Mutating a minibinder against a predicted transcriptional regulator from Thermococci

The surface covered on this target, a predicted transcriptional regulator from Thermococci, had two parts: a helical face with exposed tyrosines, and a neighbouring pair of strands carrying a tryptophan and several basic residues. The binder was a 65-residue miniprotein. All structures and outcomes here came from computation, not from experiment.

Target sequence: MFGDSKKKSLEKFKKEIRTGIYAYLILSFLSRERSHGYAIKKALEEVSDGKFVPSESTLYGILKTLEKHELIKGEWMETGGRPRKCYTITLNGEEVLKELKKEINLVKELLENHS

Starting binder: SINLMEIMKRRGMSSPEDFKTLIKELEERKKNASEEEAEELDELIFDVKMMYYKMKDFFDEDEDQ

The binder's third helix made most of the contacts. Its F46 lay against target G37, Y38, K41, E56 and L59, while its M50, Y53, K54 and D57 gathered around target Y60. From the first helix, binder L4 and M5 hydrogen bonded, backbone to backbone, with target G81 in the loop between the strands.

The first mutant combined Y53F and K54E, and it was predicted to bind more tightly than the starting design. Binder F53 kept the tyrosine's contacts with target E56, S57 and Y60. Binder K54 had only leaned on target Y60, whereas E54 added a hydrogen bond to W76 and a salt bridge to K85, despite sitting near the like charge of E67. Those additions plausibly explained the gain, though neither mutation was tested alone. Both were carried forward.

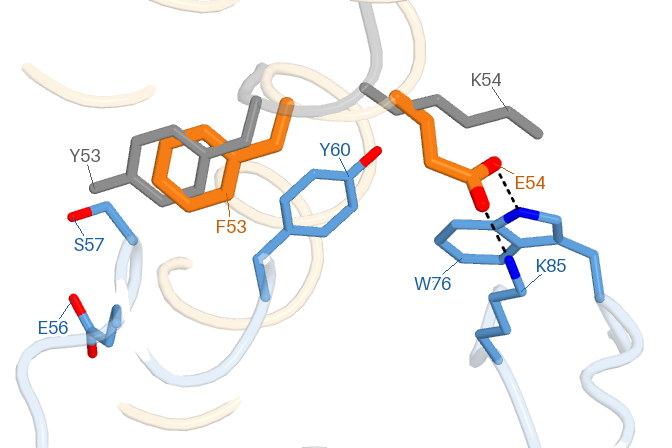
Y53F and K54E beside target E56, S57, Y60, W76 and K85, with old side chains gray, new ones orange and target residues blue. Only one of the repeated predictions is pictured each time, with dashes for its possible hydrogen bonds; the text goes by what most predictions agree on, which may be fewer bonds.

What D47E with F53N produced was essentially unaltered predicted binding. Binder D47, originally paired with target R82, by now only grazed W76, P83 and R84, and the longer glutamate settled against R84. The smaller binder N53 kept target Y60 but let go of E56 and S57. Gains and losses may have cancelled, and the pair was not kept.

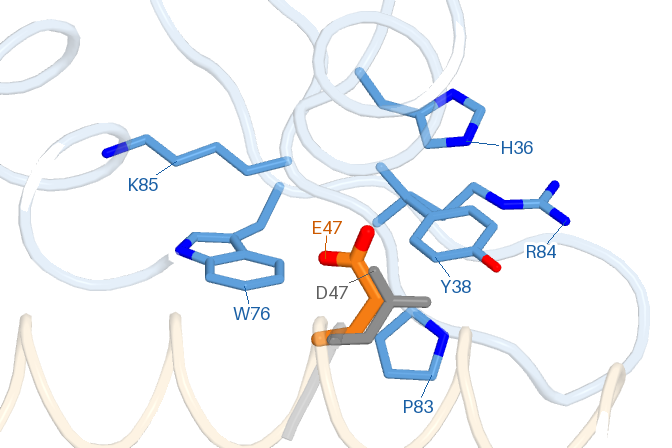
D47E with target H36, Y38, W76, P83, R84 and K85.

With N3E, the modelled complex stayed about as stable as before. This binder loop position moved from the fringe of target G81 to near the like-charged E75. The first helix lost its backbone bonds to target G81 but found new packing on W76, E78 and P83, suggesting that it had more than one workable placement. N3 was retained.

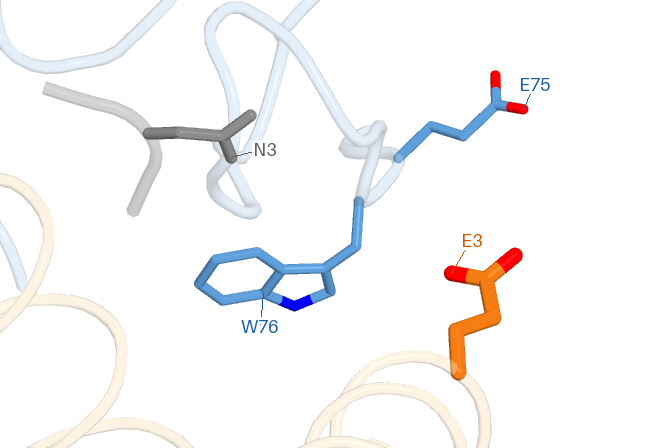
N3E near target E75 and W76, with the old binder laid onto the new pose.

Next came M51V with D57I, and the result was a looser predicted binder than the best design so far. In the third helix, the shorter V51 still reached target W76 but no longer P83. Binder I57 lay against target Y60 and K64 but could not make the aspartate's hydrogen bond to Y60, and binder E54 swapped its hydrogen bond from target W76 to Y60. Any of these changes could have contributed, and both mutations were dropped.

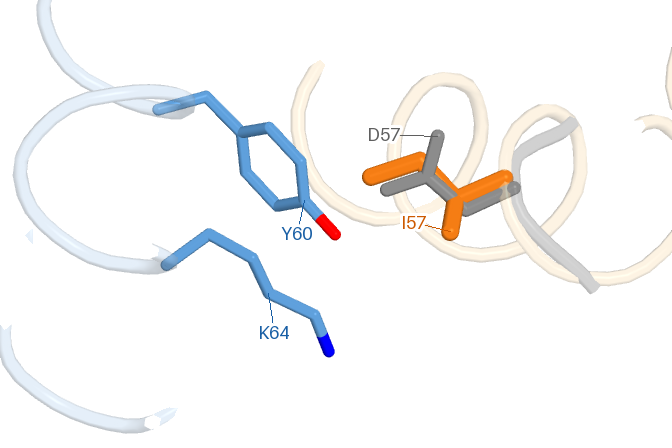
D57I beside target Y60 and K64.

M5R with D47G produced no real change in computed binding. Binder M5 had rested on target E78, G81 and P83, whereas arginine found no lasting partner. Binder R11 may have compensated by pairing with target E78 and hydrogen bonding to the G81 backbone. Glycine at binder position 47 removed a side chain that had been making little contact. Neither mutation was adopted.

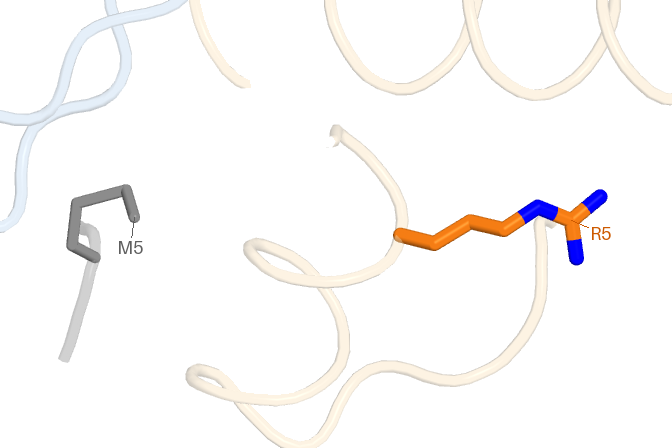
M5R, with the old binder laid onto the new pose and no target residue close enough to draw.

Owing to F46Y and D57E, the predicted complex weakened. Binder Y46 kept the phenylalanine's neighbours and added a hydrogen bond to the backbone of target G37. Binder E57 formed a salt bridge with target K64 and still hydrogen bonded to Y60, but stopped packing against it. Binder L4 and M51 also came off target P83 and W76, respectively. The new polar contacts apparently did not repay the lost packing, and the mutant was set aside.

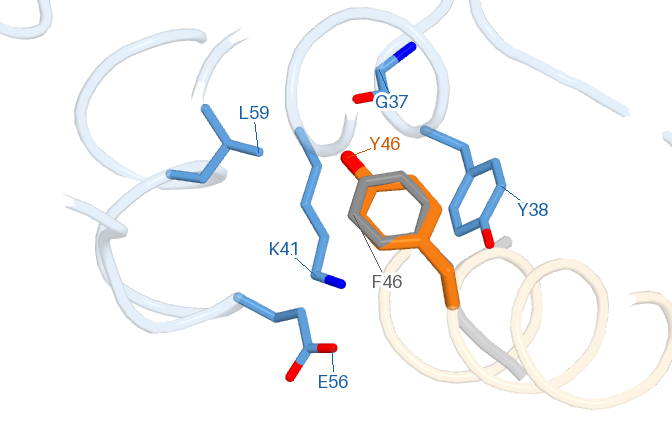
F46Y among target G37, Y38, K41, E56 and L59.

K20L was evaluated alone, and the mutant was predicted to bind about as tightly as the best design so far. The position lay in the binder's second helix, where neither lysine nor leucine made sustained contact with the target. Lysine stayed.

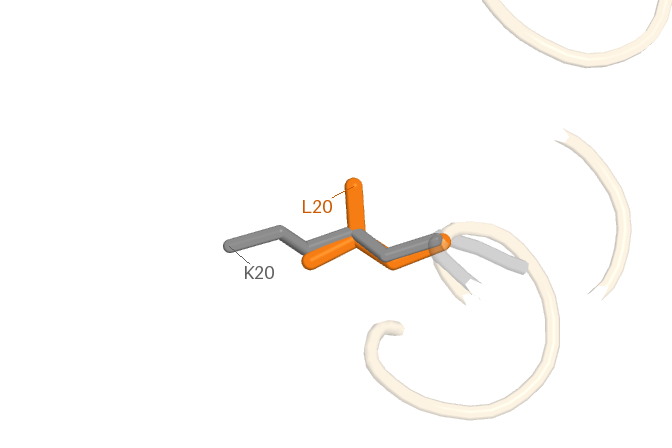
K20L, with no target residue close enough to draw.

What D42N and E43I gave together was much the same predicted affinity. In the third helix, N42 made fuller contact with target Y38 than the aspartate had. Binder I43 also lay on Y38 but gave up the glutamate's salt bridges to target R82 and R84, while binder D47 picked up R84. Those bridges therefore looked replaceable in this setting. The pair was not carried forward.

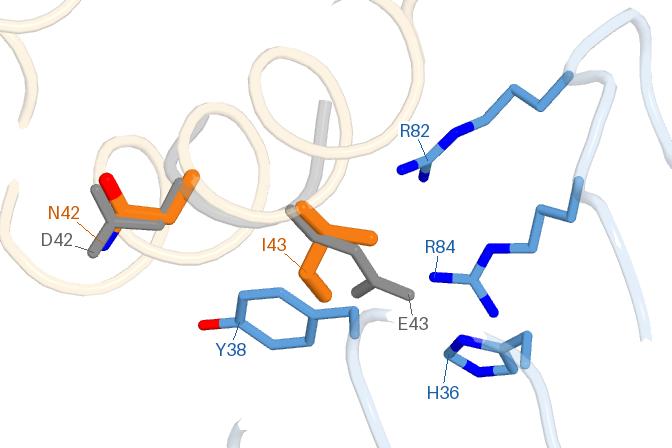
E43I and D42N with target H36, Y38, R82 and R84.

After K49R, the modelled complex held as before. Both lysine and arginine at this third-helix position lay against target E56 and formed a salt bridge with it, so either long, positive side chain seemed to serve. K49 remained.

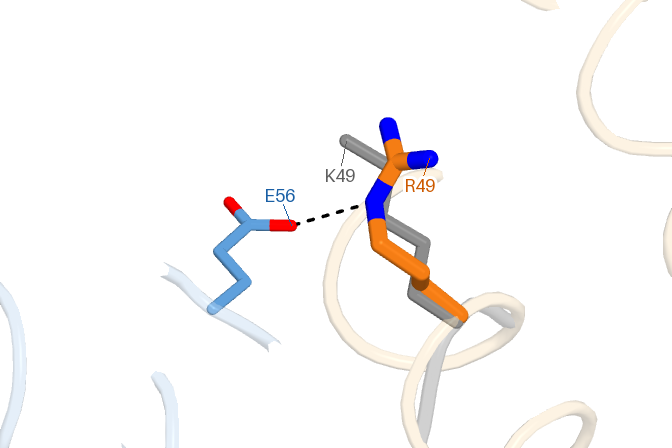
K49R beside target E56.

The next mutant carried L4K and F46N, and it was predicted to be a far looser binder than the best design so far. Of the phenylalanine's target contacts, binder N46 kept only Y38. Binder K4 lost target G81 and P83 and ended up near the like charge of K64, and binder M5 came away too. Since the G81 bonds had been lost harmlessly before, removal of the aromatic ring was the likelier cause, although charge repulsion could have added to it. Both mutations were discarded.

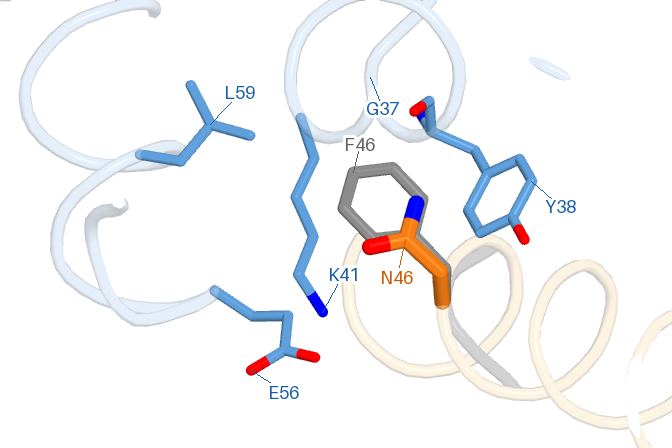
F46N among target G37, Y38, K41, E56 and L59.

M5D with E43R produced weaker predicted binding. Binder D5 preserved the backbone bond to target G81, but lost the methionine's packing on E78 and P83 and put a negative charge near E78. Binder R43 stayed on target Y38 but could not pair with R82 or R84. Each new charge seemed poorly matched to its surroundings, though their effects could not be separated. Neither was kept.

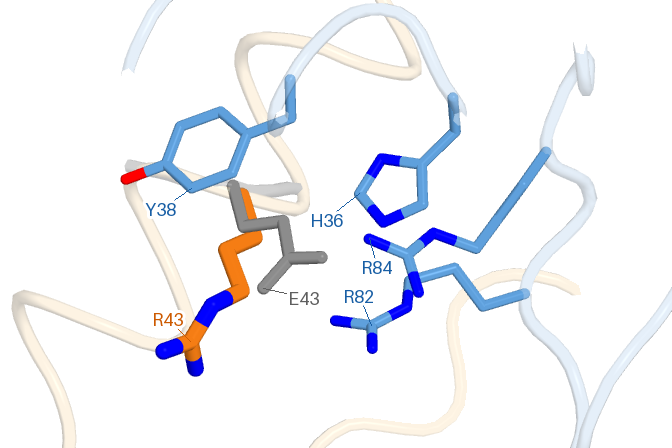
E43R with target H36, Y38, R82 and R84.

Owing to K49I and F53Q, the computed complex loosened. Binder I49 still touched target E56 but had no charge for a salt bridge, and binder Q53 reached only target Y60. Binder M50 lost target E56 as well, so a general retreat from that glutamate was a reasonable explanation. The best design so far stood.

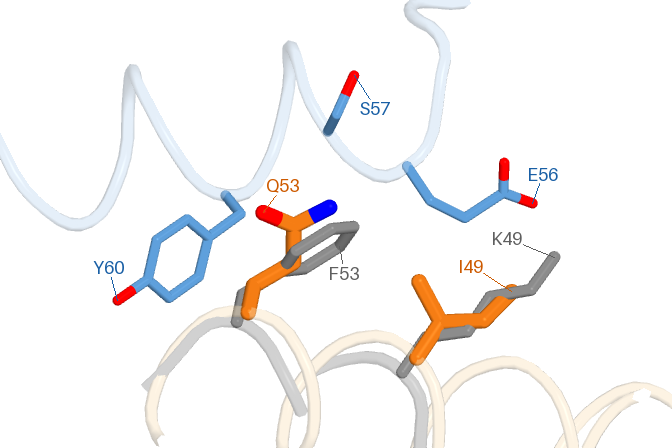
F53Q and K49I beside target E56, S57 and Y60.

F53Q was then paired with E54W, giving a binder expected to hold the target less tightly than the best design so far. Binder Q53 touched target S57 and Y60 but missed E56. Binder W54 covered target Y60, W76 and K85 without the glutamate's hydrogen bond or salt bridge. Bulk may have been a poor substitute for those polar contacts, but the glutamine could also have been responsible. The pair was dropped.

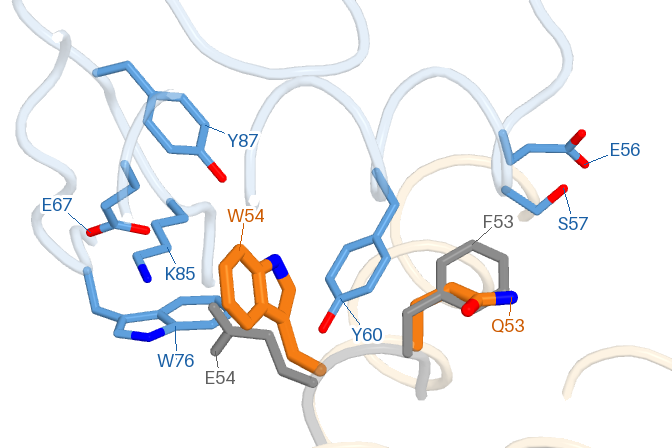
E54W and F53Q with target E56, S57, Y60, E67, W76, K85 and Y87.

What M50R produced was much weaker predicted binding. The methionine had lain against target E56 and Y60 in the middle of the interface. Arginine reached instead toward target W76, pairing with E67 and hydrogen bonding to Y87, but approaching the positive K85. Binder K49 and F53 both lost their packing on target E56. This single mutation suggested that the site suited an uncharged, hydrophobic side chain, and M50 was retained.

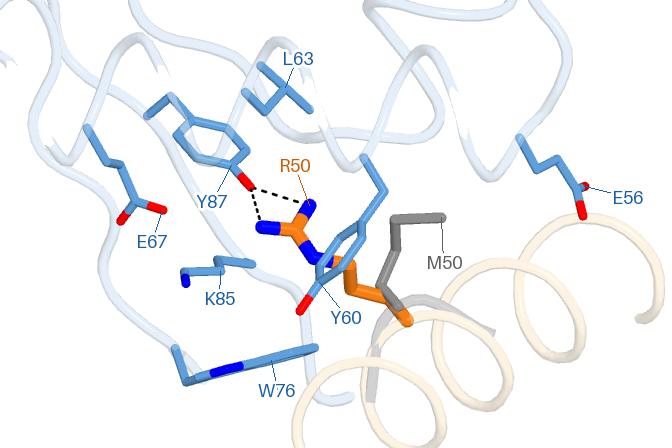
M50R among target E56, Y60, L63, E67, W76, K85 and Y87.

Owing to D47N, the modelled complex strengthened greatly. Where the aspartate had only skimmed the target's strands, asparagine rested on W76 and hydrogen bonded to the P83 backbone. Binder M50 also gained target W76, although binder E43 lost its salt bridge to target R82. Asparagine is almost the same size as aspartate, but its neutral amide can donate a hydrogen bond to a backbone carbonyl. That probably mattered, since neither the glutamate nor the glycine tried earlier offered such a side-chain donor. D47N joined Y53F and K54E in the best design so far.

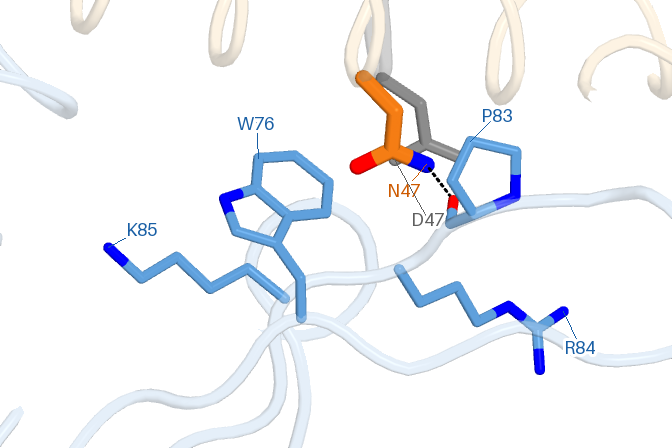
D47N beside target W76, P83, R84 and K85.

D42P was evaluated on that background, and the mutant was predicted to be about as tight a binder as its parent. Proline, like aspartate, only brushed target Y38. It often disturbs helices, but no cost was evident here. The mutation was not adopted.

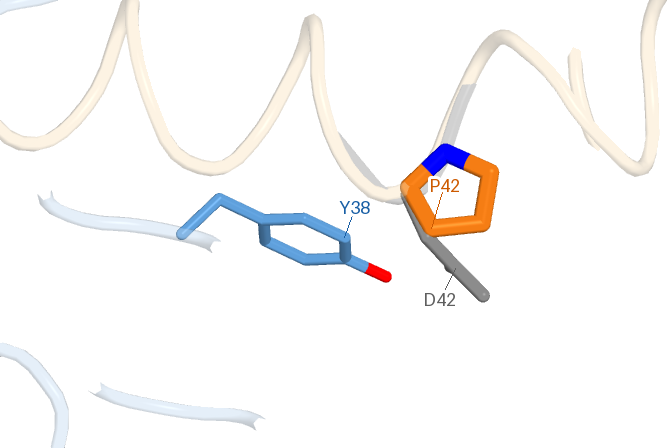
D42P near target Y38.

L44D left predicted binding roughly unaltered. In the third helix, aspartate kept the leucine's contact with target R82 and added a salt bridge, while binder N47 lost its packing on target W76. The two may have offset each other, or the ion pair may have gained little over contact with water. L44 stayed.

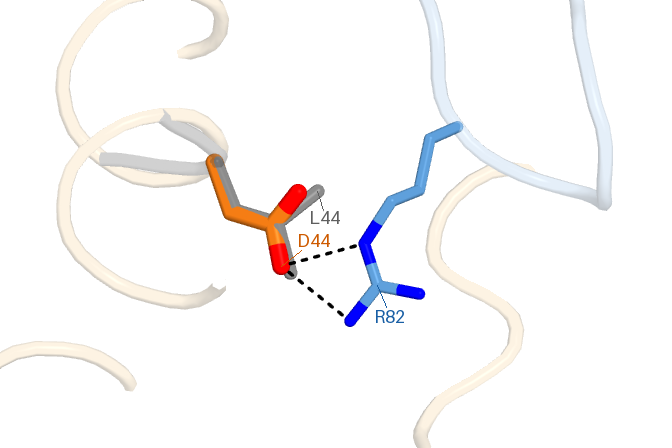
L44D beside target R82.

With L44F and N47Q, the predicted complex weakened sharply. Binder F44 lay on target R82 as leucine had. Binder Q47 shifted onto target P83 and R84, losing both the W76 contact and the backbone hydrogen bond. Glutamine's extra methylene probably put the amide out of position, though the bulkier F44 could not be ruled out. Neither mutation was kept.

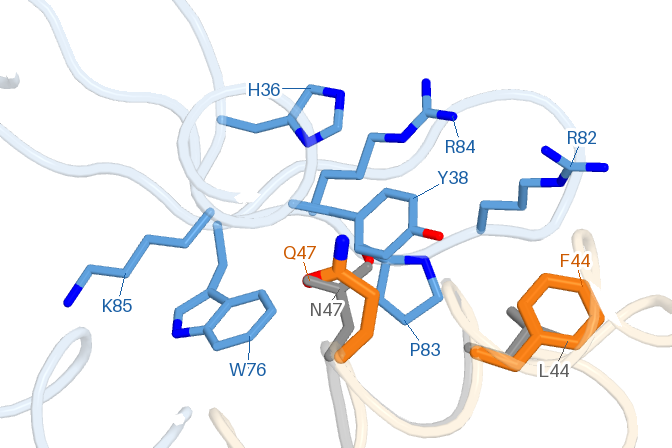
N47Q and L44F with target H36, Y38, W76, R82, P83, R84 and K85.

The best design overall carried D47N, Y53F and K54E. It had a confidently modelled interface and was predicted to bind far better than the starting design.

Final binder: SINLMEIMKRRGMSSPEDFKTLIKELEERKKNASEEEAEELDELIFNVKMMYFEMKDFFDEDEDQ

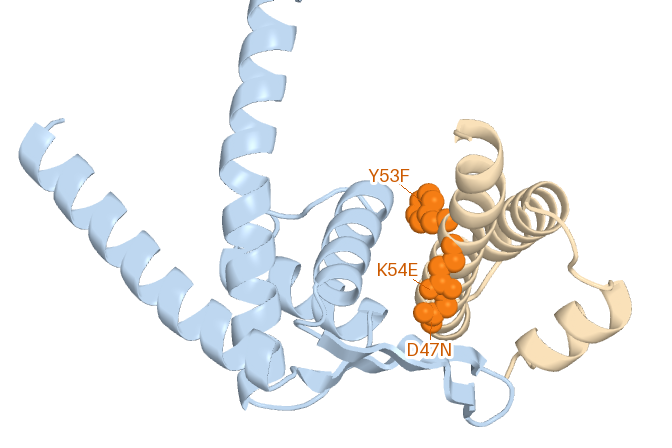
The whole final complex, with the target pale blue, the binder pale orange and the side chains changed by D47N, Y53F and K54E as orange spheres.

Taken together, the predictions favored a binder helix presenting hydrophobic side chains to the target's helical face: F46 against target Y38 and its neighbours, and M50 and F53 against target E56 and Y60. The evidence was cleanest for M50 and less firm for F53, where asparagine was tolerated in one pairing. Toward the strands, they favored well-placed polar groups, above all binder N47 for the backbone of target P83, and probably binder E54 for target W76 and K85. Around these, the best design kept a positive residue at binder position 49 for target E56, methionine at 51 for target W76 and P83, and aspartate at 57 for target Y60 and K64. Binder positions 3, 20 and 42 tolerated what was tried.

The predictions argued most directly against arginine at binder position 50. From paired mutations, they also cautioned against a small polar residue at 46, glutamine at 47 or 53, and charges placed beside like charges on the target. An extra salt bridge or hydrogen bond generally brought no predicted benefit when it came at the expense of hydrophobic packing.